Antibody variants against a cysteine-rich CPCC family protein

The starting design is an antibody Fv set against a cysteine-rich CPCC family protein from Bacillales. Its heavy CDR-H2 faces an acidic patch, CDR-H3 lies along a stretch of strand and loop, and the light chain meets a helix and nearby loops. All structures and binding outcomes here are computed, not measured.

Target: MCARYTCPVCGYDGLEEPTYYENFAGSNEICACCGFEFGVDDFDCDTFEHEGLTEREIVEESHRIWREKWINDHFELFDVSAFPKEKKNGRFLKEAGAIKQLNRIKKEGL

Starting design: VH: QVQLVQSGAEVKKPGASVKVSCKASGYTFTDVGIHWVRQAPGQGLEWMGYIRIKGGITKYNEKFKGKATMTSDTSASTAYMELSSLRSDDTAVYYCARYRKHGHISFAYWGQGTTVTVSS VL: DIVMTQSPSTLSASVGDRVTITCKASQSIYEYLAWYQQKPGKAPKLLISDASTLQSGVPSRFSGSGSGTEFTLTISSLQPDDFATYFCQQGYKGPLTFGQGTKLEIK

Predicted starting complex, target first:
Amino acid sequence: MCARYTCPVCGYDGLEEPTYYENFAGSNEICACCGFEFGVDDFDCDTFEHEGLTEREIVEESHRIWREKWINDHFELFDVSAFPKEKKNGRFLKEAGAIKQLNRIKKEGL
Amino acid sequence: QVQLVQSGAEVKKPGASVKVSCKASGYTFTDVGIHWVRQAPGQGLEWMGYIRIKGGITKYNEKFKGKATMTSDTSASTAYMELSSLRSDDTAVYYCARYRKHGHISFAYWGQGTTVTVSS
Amino acid sequence: DIVMTQSPSTLSASVGDRVTITCKASQSIYEYLAWYQQKPGKAPKLLISDASTLQSGVPSRFSGSGSGTEFTLTISSLQPDDFATYFCQQGYKGPLTFGQGTKLEIK
Repeated sequence: MCARYTCPVCGYDGLEEPTYYENFAGSNEICACCGFEFGVDDFDCDTFEHEGLTEREIVEESHRIWREKWINDHFELFDVSAFPKEKKNGRFLKEAGAIKQLNRIKKEGL
Repeated sequence: QVQLVQSGAEVKKPGASVKVSCKASGYTFTDVGIHWVRQAPGQGLEWMGYIRIKGGITKYNEKFKGKATMTSDTSASTAYMELSSLRSDDTAVYYCARYRKHGHISFAYWGQGTTVTVSS
Repeated sequence: DIVMTQSPSTLSASVGDRVTITCKASQSIYEYLAWYQQKPGKAPKLLISDASTLQSGVPSRFSGSGSGTEFTLTISSLQPDDFATYFCQQGYKGPLTFGQGTKLEIK
């Protein structure tokens, strides 16, 4: 059984590798739940201004913005087929599961 | 091992369209996005945009919005870029490229390039 | 858009010379800079990623340094195969941008 890692965006606990290596080099894994691609979506200039921010601040703000959108889009699943029917309403993660995931982010200090 | 093989050269008249293909092999096609870069004769490199294969998400350099359309066919492991309403200043070599994993975006893998010539 | 400015635009040098090419970004891009070599009729070849990480199969005479806004590519002892055009590229924020290129010619 391979190690699993928690998505710092949505709290999905099925990531296959750590999200970032040294110097915030992203894994380039795409979260099956929220669709965030680590190392690509965290530095997208279309979401906010990066001027004056540290690398950590850029990454953390990118995660917060993506999470807010994911919540506002009613927990839409990026890879619907990766989730069993009992966890989803069509192509959306069920609210109870989404809340559990979001609480995991706080518990793990993500 | 990773290979990107592009379609052949095209000669077009102004106003026509062209669709360039980029067939990928040697990796899981949906894992990594495909970027497009152009190079006009005697000029430097210009990033046009990318498509994230999984989910079909595209992002374009503003300069090429409305000119370029990026798509993919996952069953064929092939990305496409269509240029519409061609003008003579669209004459260039068009590359597809893929970034190296585990790092900041840098293009370790390039197609051989597709020359598009637009002349009347 | 982040403007990448290379200098010099053309560099004449002899085999055995040590050459440096500089790349300046219009704002901080941290270490998110790549260097490419391109020969006529060929696709660019990635030499260096993340400002200083030499790519597999690239000769050790190539090195990169810098962070923030100023970066250098150095060839410690120029070989005949190194006469080409070199580009820097920022991978920090879209739209991704390249320097205008530096043509390295035989003196």

Numbering is sequential along each chain. Antibody residues are marked heavy or light, and unmarked residues are the target's. Each mutant is compared with the parent, the best design so far, and its replacements are carried forward only if it becomes the new parent.

1. Heavy Y99, in CDR-H3, rests against the target's N28 and V40 and hydrogen-bonds to E37. Would the heavy Y99Q mutant bind more weakly than the parent, or more strongly? Prediction: probably neither; they are roughly equal. Glutamine only grazes those three residues, which suggests that the tyrosine's contacts add little.

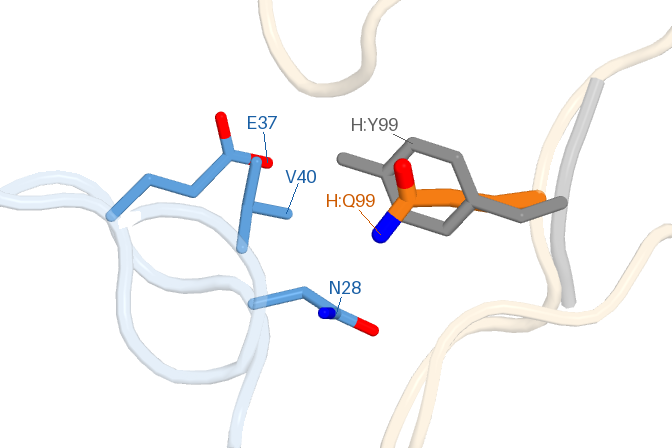
Heavy Y99Q, with the old side chain gray, the new one orange, and target N28, E37 and V40 blue. The close-ups each come from a single predicted structure, whose polar contacts are dashed; the text follows the consensus of the predictions, so the two can differ.

2. Light E31, in CDR-L1, sits near the similarly charged target E55. True or false: light E31D would cost the antibody some binding. Prediction: true, some binding is lost. The mutant cannot be placed reliably on the target, so its contacts offer no explanation, though aspartate does keep the negative charge.

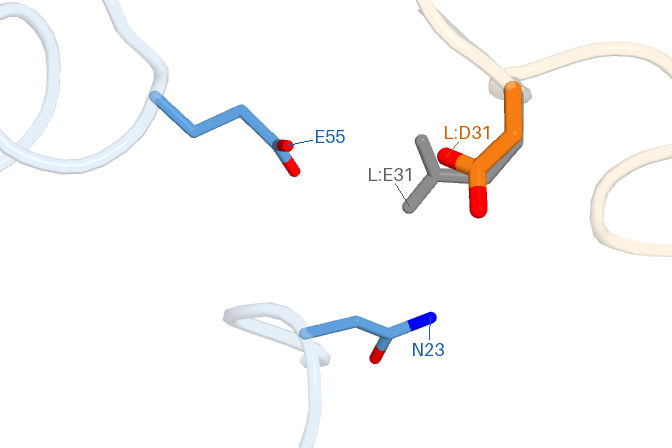
Light E31D with target N23 and E55.

3. Heavy H102, in CDR-H3, lies against S27 and hydrogen-bonds to E17 and the S27 backbone, while its own backbone bonds to N28. Gain, loss or no change from heavy H102I? Prediction: a large loss. No dependable structure emerges, but a branched aliphatic side chain may be a poor substitute for a flat ring that can form hydrogen bonds.

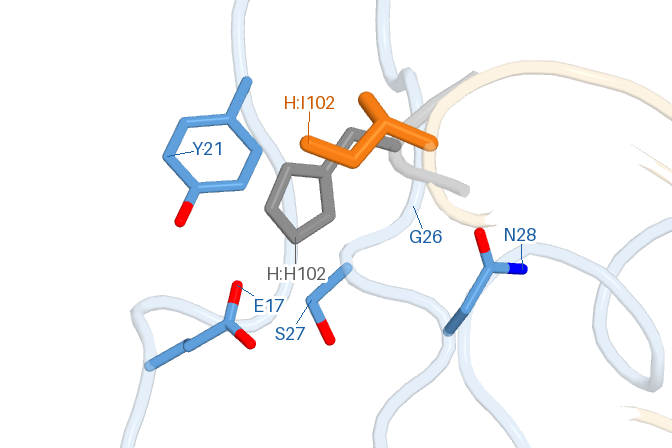
Heavy H102I with target E17, Y21, S27 and N28.

4. Light Y30, in CDR-L1, leans on E55 and I58 of the target helix and hydrogen-bonds to the L53 backbone. Does the light Y30F mutant retain less affinity than the parent? Prediction: no, it holds more. Phenylalanine gives up the hydrogen bond but touches T54 as well as E55 and I58, perhaps because the ring settles more freely without its hydroxyl. Nearby, light K93 gains a salt bridge to D46. This mutant becomes the parent.

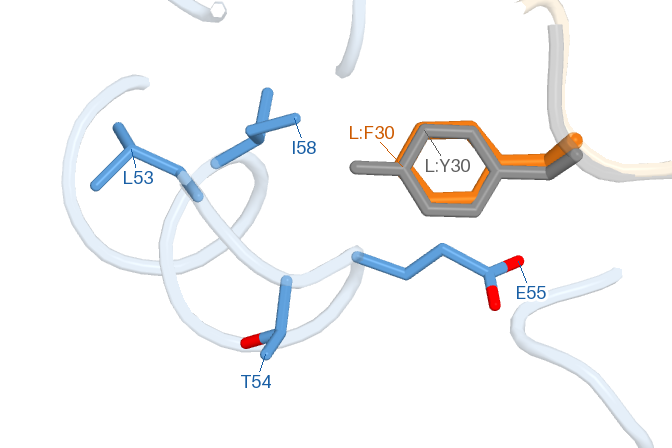
Light Y30F with target L53, T54, E55 and I58.

5. Heavy I105, in CDR-H3, only brushes G39 and V40. Imagine a mutant that differs from the parent only by heavy I105L. How would its affinity compare? Prediction: roughly unchanged. Leucine makes the same faint contacts, so the branching of this peripheral side chain seems to matter little.

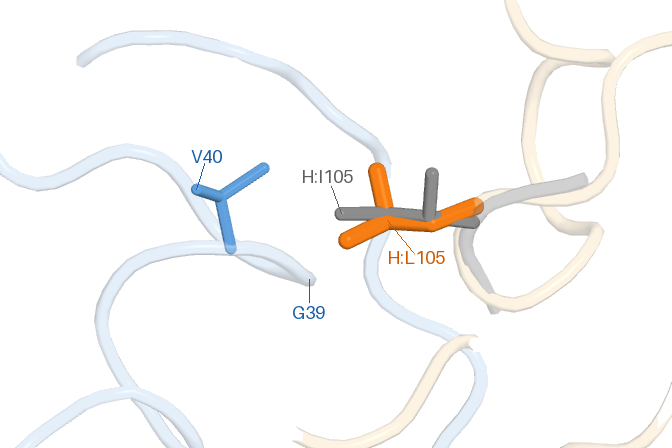
Heavy I105L with target G39 and V40.

6. Light Y92, in CDR-L3, sits against F43 and hydrogen-bonds to the target's H50. Would light Y92A weaken binding or strengthen it? Prediction: probably neither. Alanine hardly reaches either residue, and light K93 loses its bridge to D46. New contacts, including a salt bridge from heavy K54 to D79, may compensate, or the ring may simply contribute little.

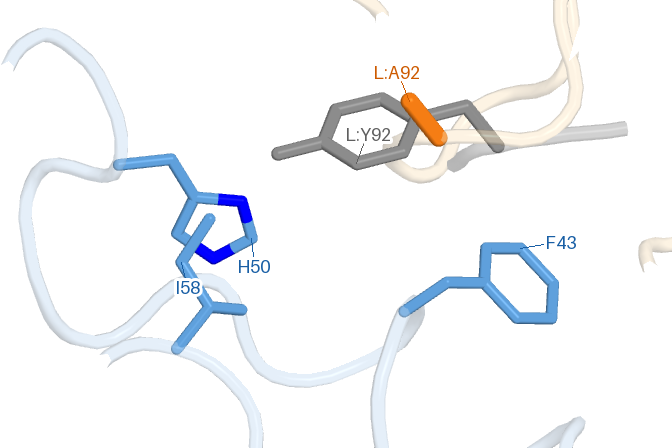
Light Y92A with target F43, H50 and I58.

7. Light Y32, in CDR-L1, contacts F43 and E55 and hydrogen-bonds to the latter. True or false: light Y32R would cost some binding. Prediction: false; binding is retained at about the same level. Arginine still meets F43, forms a salt bridge with E55 and bonds to the backbones of N23 and F24. The cost of stripping water from its charge may cancel these gains.

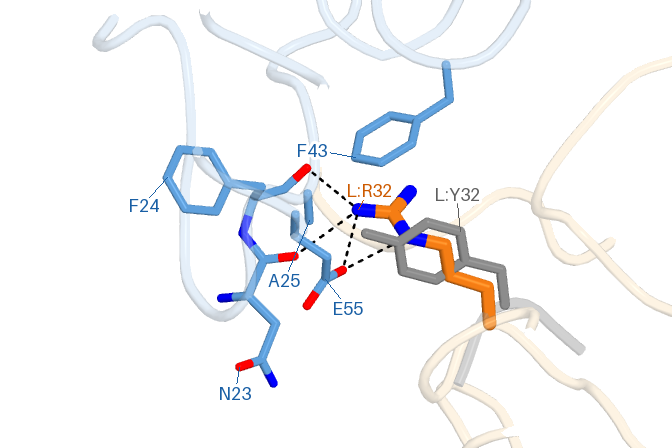
Light Y32R with target N23, F24, F43 and E55.

8. Light Y92S puts a small polar residue in place of the ring that meets target F43 and H50. Gain, loss or no change? Prediction: essentially no change. Serine skims F43 and makes no bond to H50. As with alanine, heavy K54 gains a salt bridge while light K93 loses one, and the tyrosine appears dispensable.

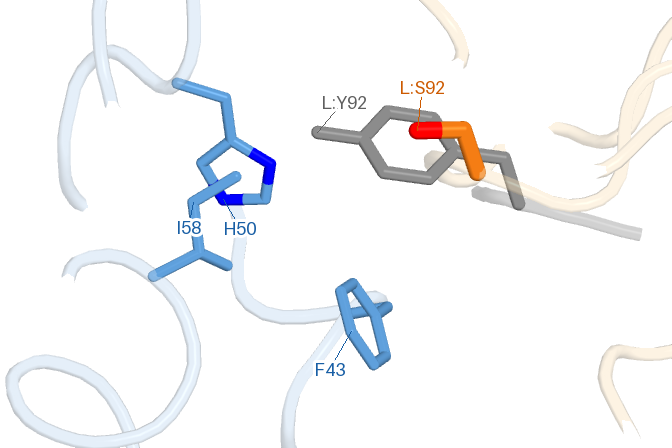
Light Y92S with target F43, H50 and I58.

9. Light E31S, Y32R and G94F are made together. In the parent, light E31 lies near E55, light Y32 touches F43 and E55, and the backbone of light G94, in CDR-L3, hydrogen-bonds to D44. Does this mutant retain less affinity? Prediction: no, it holds more. Serine makes no lasting contact, arginine engages F43, E55 and the F24 backbone, and phenylalanine lies against V40 and D44. Less charge repulsion and added packing could both help. The arginine alone made little difference and the other two are not tested separately, so no single replacement earns the credit. All three pass into the new parent.

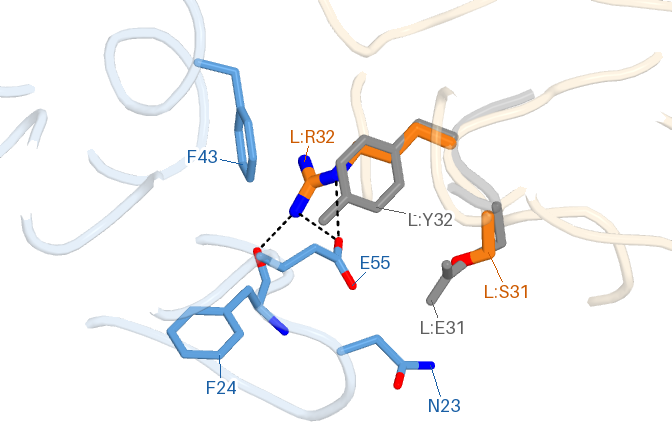
Light Y32R and E31S with target N23, F24, F43 and E55.

10. Heavy G55, in CDR-H2, scarcely reaches F78. If heavy G55K were the only difference from the parent, how would affinity compare? Prediction: it would be higher. Lysine runs along I30 and F78, hydrogen-bonds to the G35 backbone and forms a salt bridge with D41, while heavy R52 shifts its packing toward V40. A long hydrocarbon stem with a positive tip seems well suited to hydrophobic residues bordering an acid. This mutant becomes the parent.

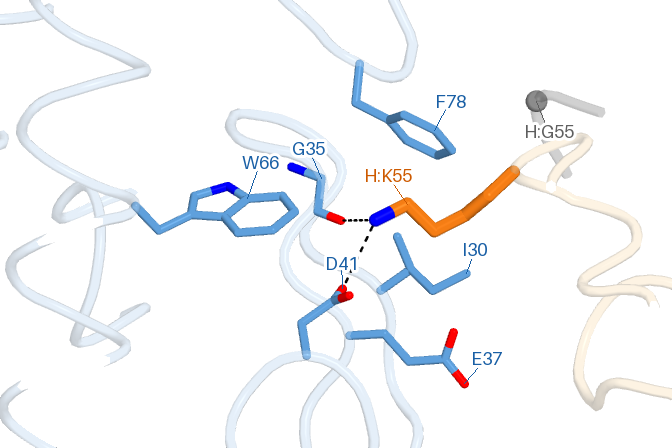
Heavy G55K with target I30, G35, D41 and F78.

11. Heavy Y50, in CDR-H2, hydrogen-bonds to D44. Would the heavy Y50R mutant bind more weakly than the parent, or more strongly? Prediction: much more weakly, most likely. Arginine finds no stable partner, and heavy R52, K54 and K55 each lose a packing contact. Another positive charge may unsettle this already basic loop, despite the acidic surface opposite.

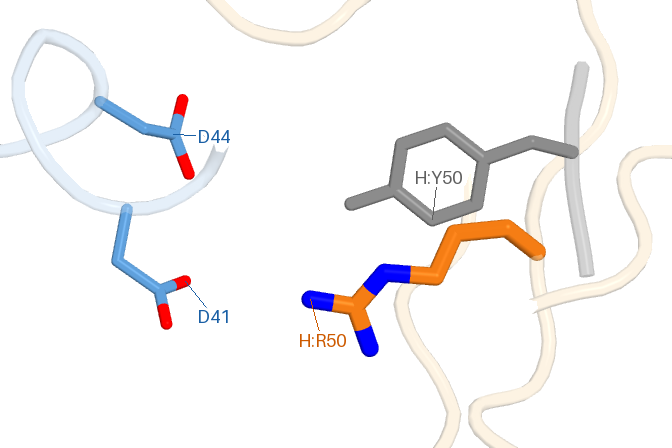
Heavy Y50R with target D41 and D44.

12. Heavy H102 now lies against E17, Y21 and S27, with hydrogen bonds to E17 and, through its backbone, N28. True or false: heavy H102Y would cost some binding. Prediction: false; binding stays about level. Tyrosine spreads across P18, Y20, Y21 and A25 through S27, bonding to the P18 and G26 backbones. Several contacts with D44 disappear elsewhere, possibly offsetting the wider footprint. Set beside isoleucine, this suggests a preference for a ring with a polar group.

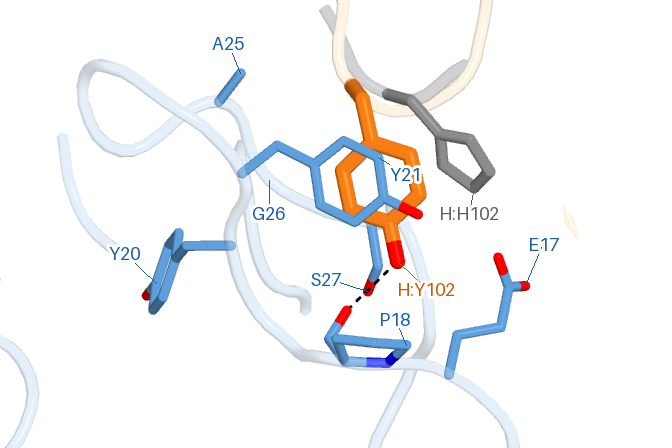
Heavy H102Y with target E17, P18, Y20, Y21 and G26.

13. Heavy D31, in CDR-H1, grazes N28; heavy H104, in CDR-H3, touches A25 and bonds to the N23 backbone; and light Y92 meets F43 and H50. Gain, loss or no change from combining heavy D31N, heavy H104Y and light Y92S? Prediction: loss. Asparagine has no persistent contact, tyrosine reproduces the histidine's contacts, and serine only brushes F43. That serine was tolerated in an earlier parent, and the contacts do not reveal which replacement is responsible.

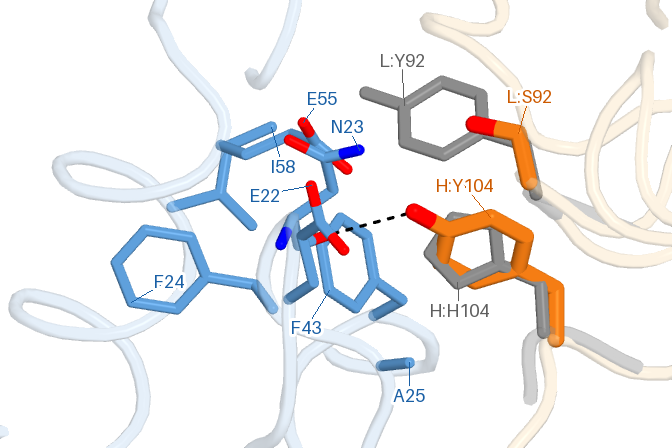
Heavy H104Y and light Y92S with target N23, A25 and F43.

14. Heavy Y99 still rests on N28 and hydrogen-bonds to E37. Does the heavy Y99F mutant retain less affinity than the parent? Prediction: no, it retains about the same. Phenylalanine loses the bond and makes only glancing contact with N28 and V40. Like the glutamine mutant, this implies that the bond to E37 is optional.

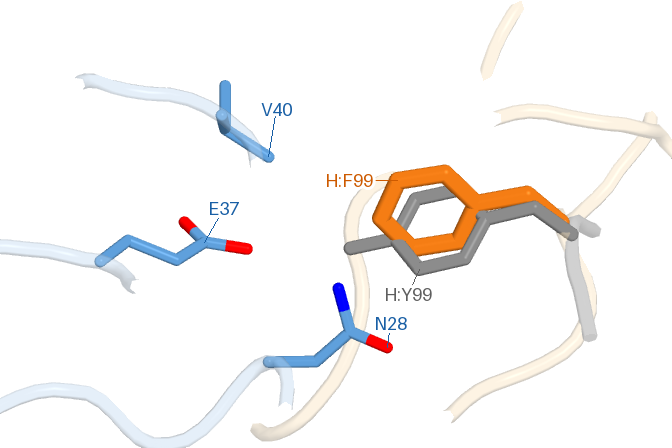
Heavy Y99F with target N28, E37 and V40.

15. Heavy R52, in CDR-H2, forms salt bridges with E37 and D41 and touches V40. Imagine the parent with heavy R52M alone. How would its affinity compare? Prediction: it would be lower. Methionine settles against I30 but cannot pair with either acid. Heavy K55 picks up a bridge to E37, apparently too little to make up for the missing charge.

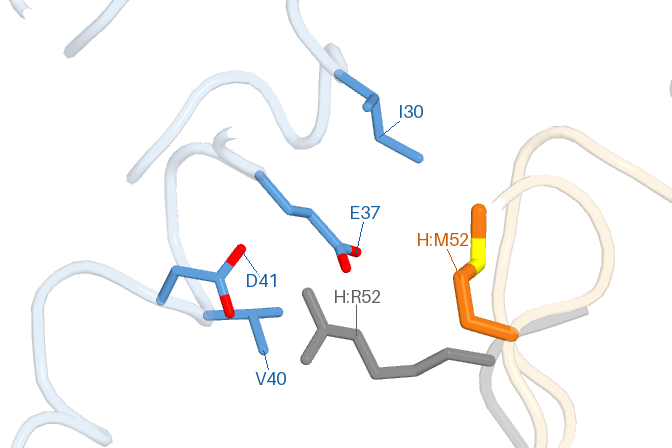
Heavy R52M with target I30, E37, V40 and D41.

16. Heavy K101, in CDR-H3, skims S27 and N28; light F30 covers T54, E55 and I58; and light Y92 meets F43 and H50. Would heavy K101H, light F30V and light Y92H together weaken binding or strengthen it? Prediction: weaken it greatly, most likely. Heavy H101 stays marginal, light V30 keeps only E55, and light H92 touches H50 but leaves F43. Reduced coverage of the helix is a plausible cause, although none of the three replacements is tested alone.

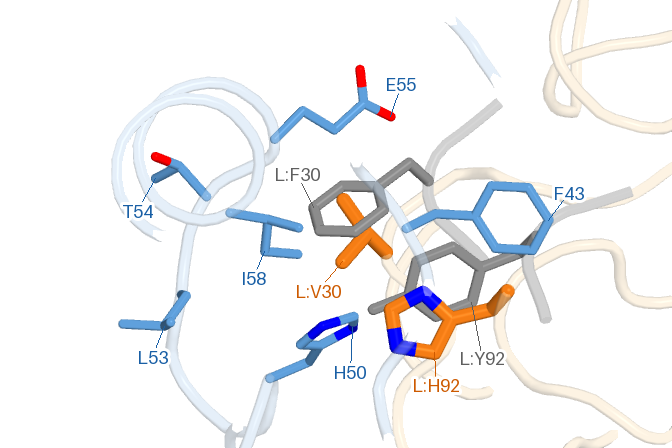
Light F30V and Y92H with target F43, H50, T54, E55 and I58.

17. Heavy R52D reverses the charge of the residue that pairs with E37 and D41. True or false: it would cost the antibody some binding. Prediction: true, and the loss is large. Aspartate forms neither salt bridge and brings a negative charge close to E37, while heavy Y50 loses its bond to D44. Repulsion probably explains why it fares worse than neutral methionine.

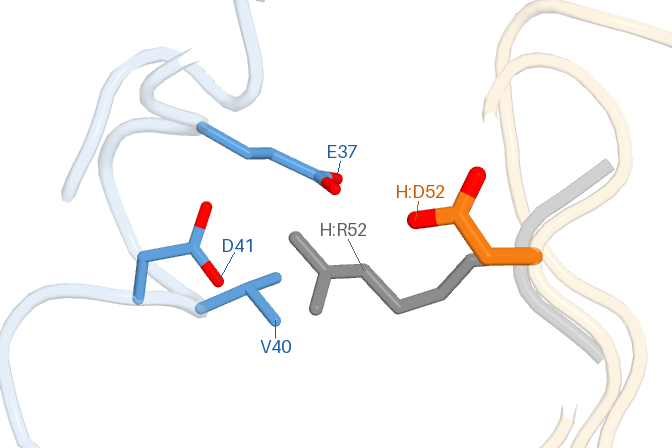
Heavy R52D with target E37, V40 and D41.

The best design overall is mutant 10, which carries heavy G55K and light Y30F, E31S, Y32R and G94F. It is predicted to bind far better than the starting design, and its interface is modelled with confidence.

Final design: VH: QVQLVQSGAEVKKPGASVKVSCKASGYTFTDVGIHWVRQAPGQGLEWMGYIRIKKGITKYNEKFKGKATMTSDTSASTAYMELSSLRSDDTAVYYCARYRKHGHISFAYWGQGTTVTVSS VL: DIVMTQSPSTLSASVGDRVTITCKASQSIFSRLAWYQQKPGKAPKLLISDASTLQSGVPSRFSGSGSGTEFTLTISSLQPDDFATYFCQQGYKFPLTFGQGTKLEIK

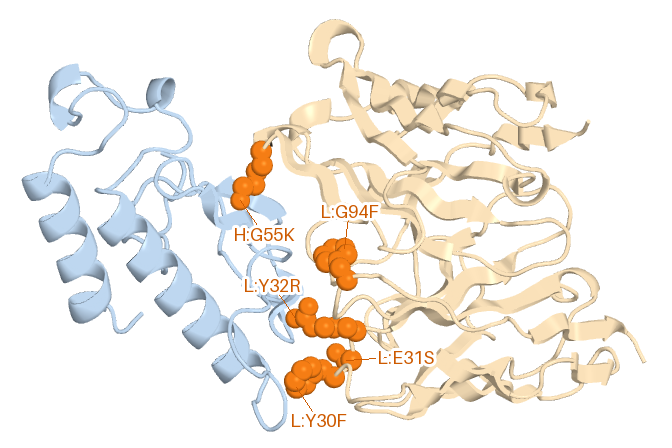
The final complex, with the target pale blue, the antibody pale orange, and side chains that differ from the start as orange spheres.

Against the target's acidic E37, D41 and D44, the predictions favor precisely placed positive charges: arginine at heavy 52 and lysine at heavy 55, whose stem also covers I30 and F78. Heavy 50 does better as tyrosine. Heavy K54 and K59 add modelled contacts but are never varied. In CDR-H3, the preference at heavy 102 is for a ring that can hydrogen-bond, either histidine or tyrosine.

At the target helix, the predictions favor phenylalanine at light 30. They also favor serine at light 31, arginine at light 32 and phenylalanine at light 94 as a set. Heavy 99, heavy 105 and light 92 tolerate the single replacements tried. The choices predicted to harm binding are removing or reversing the charge at heavy 52, arginine at heavy 50, isoleucine at heavy 102 and aspartate at light 31. Shrinking light 30 is also suspect, though it is tested only in combination.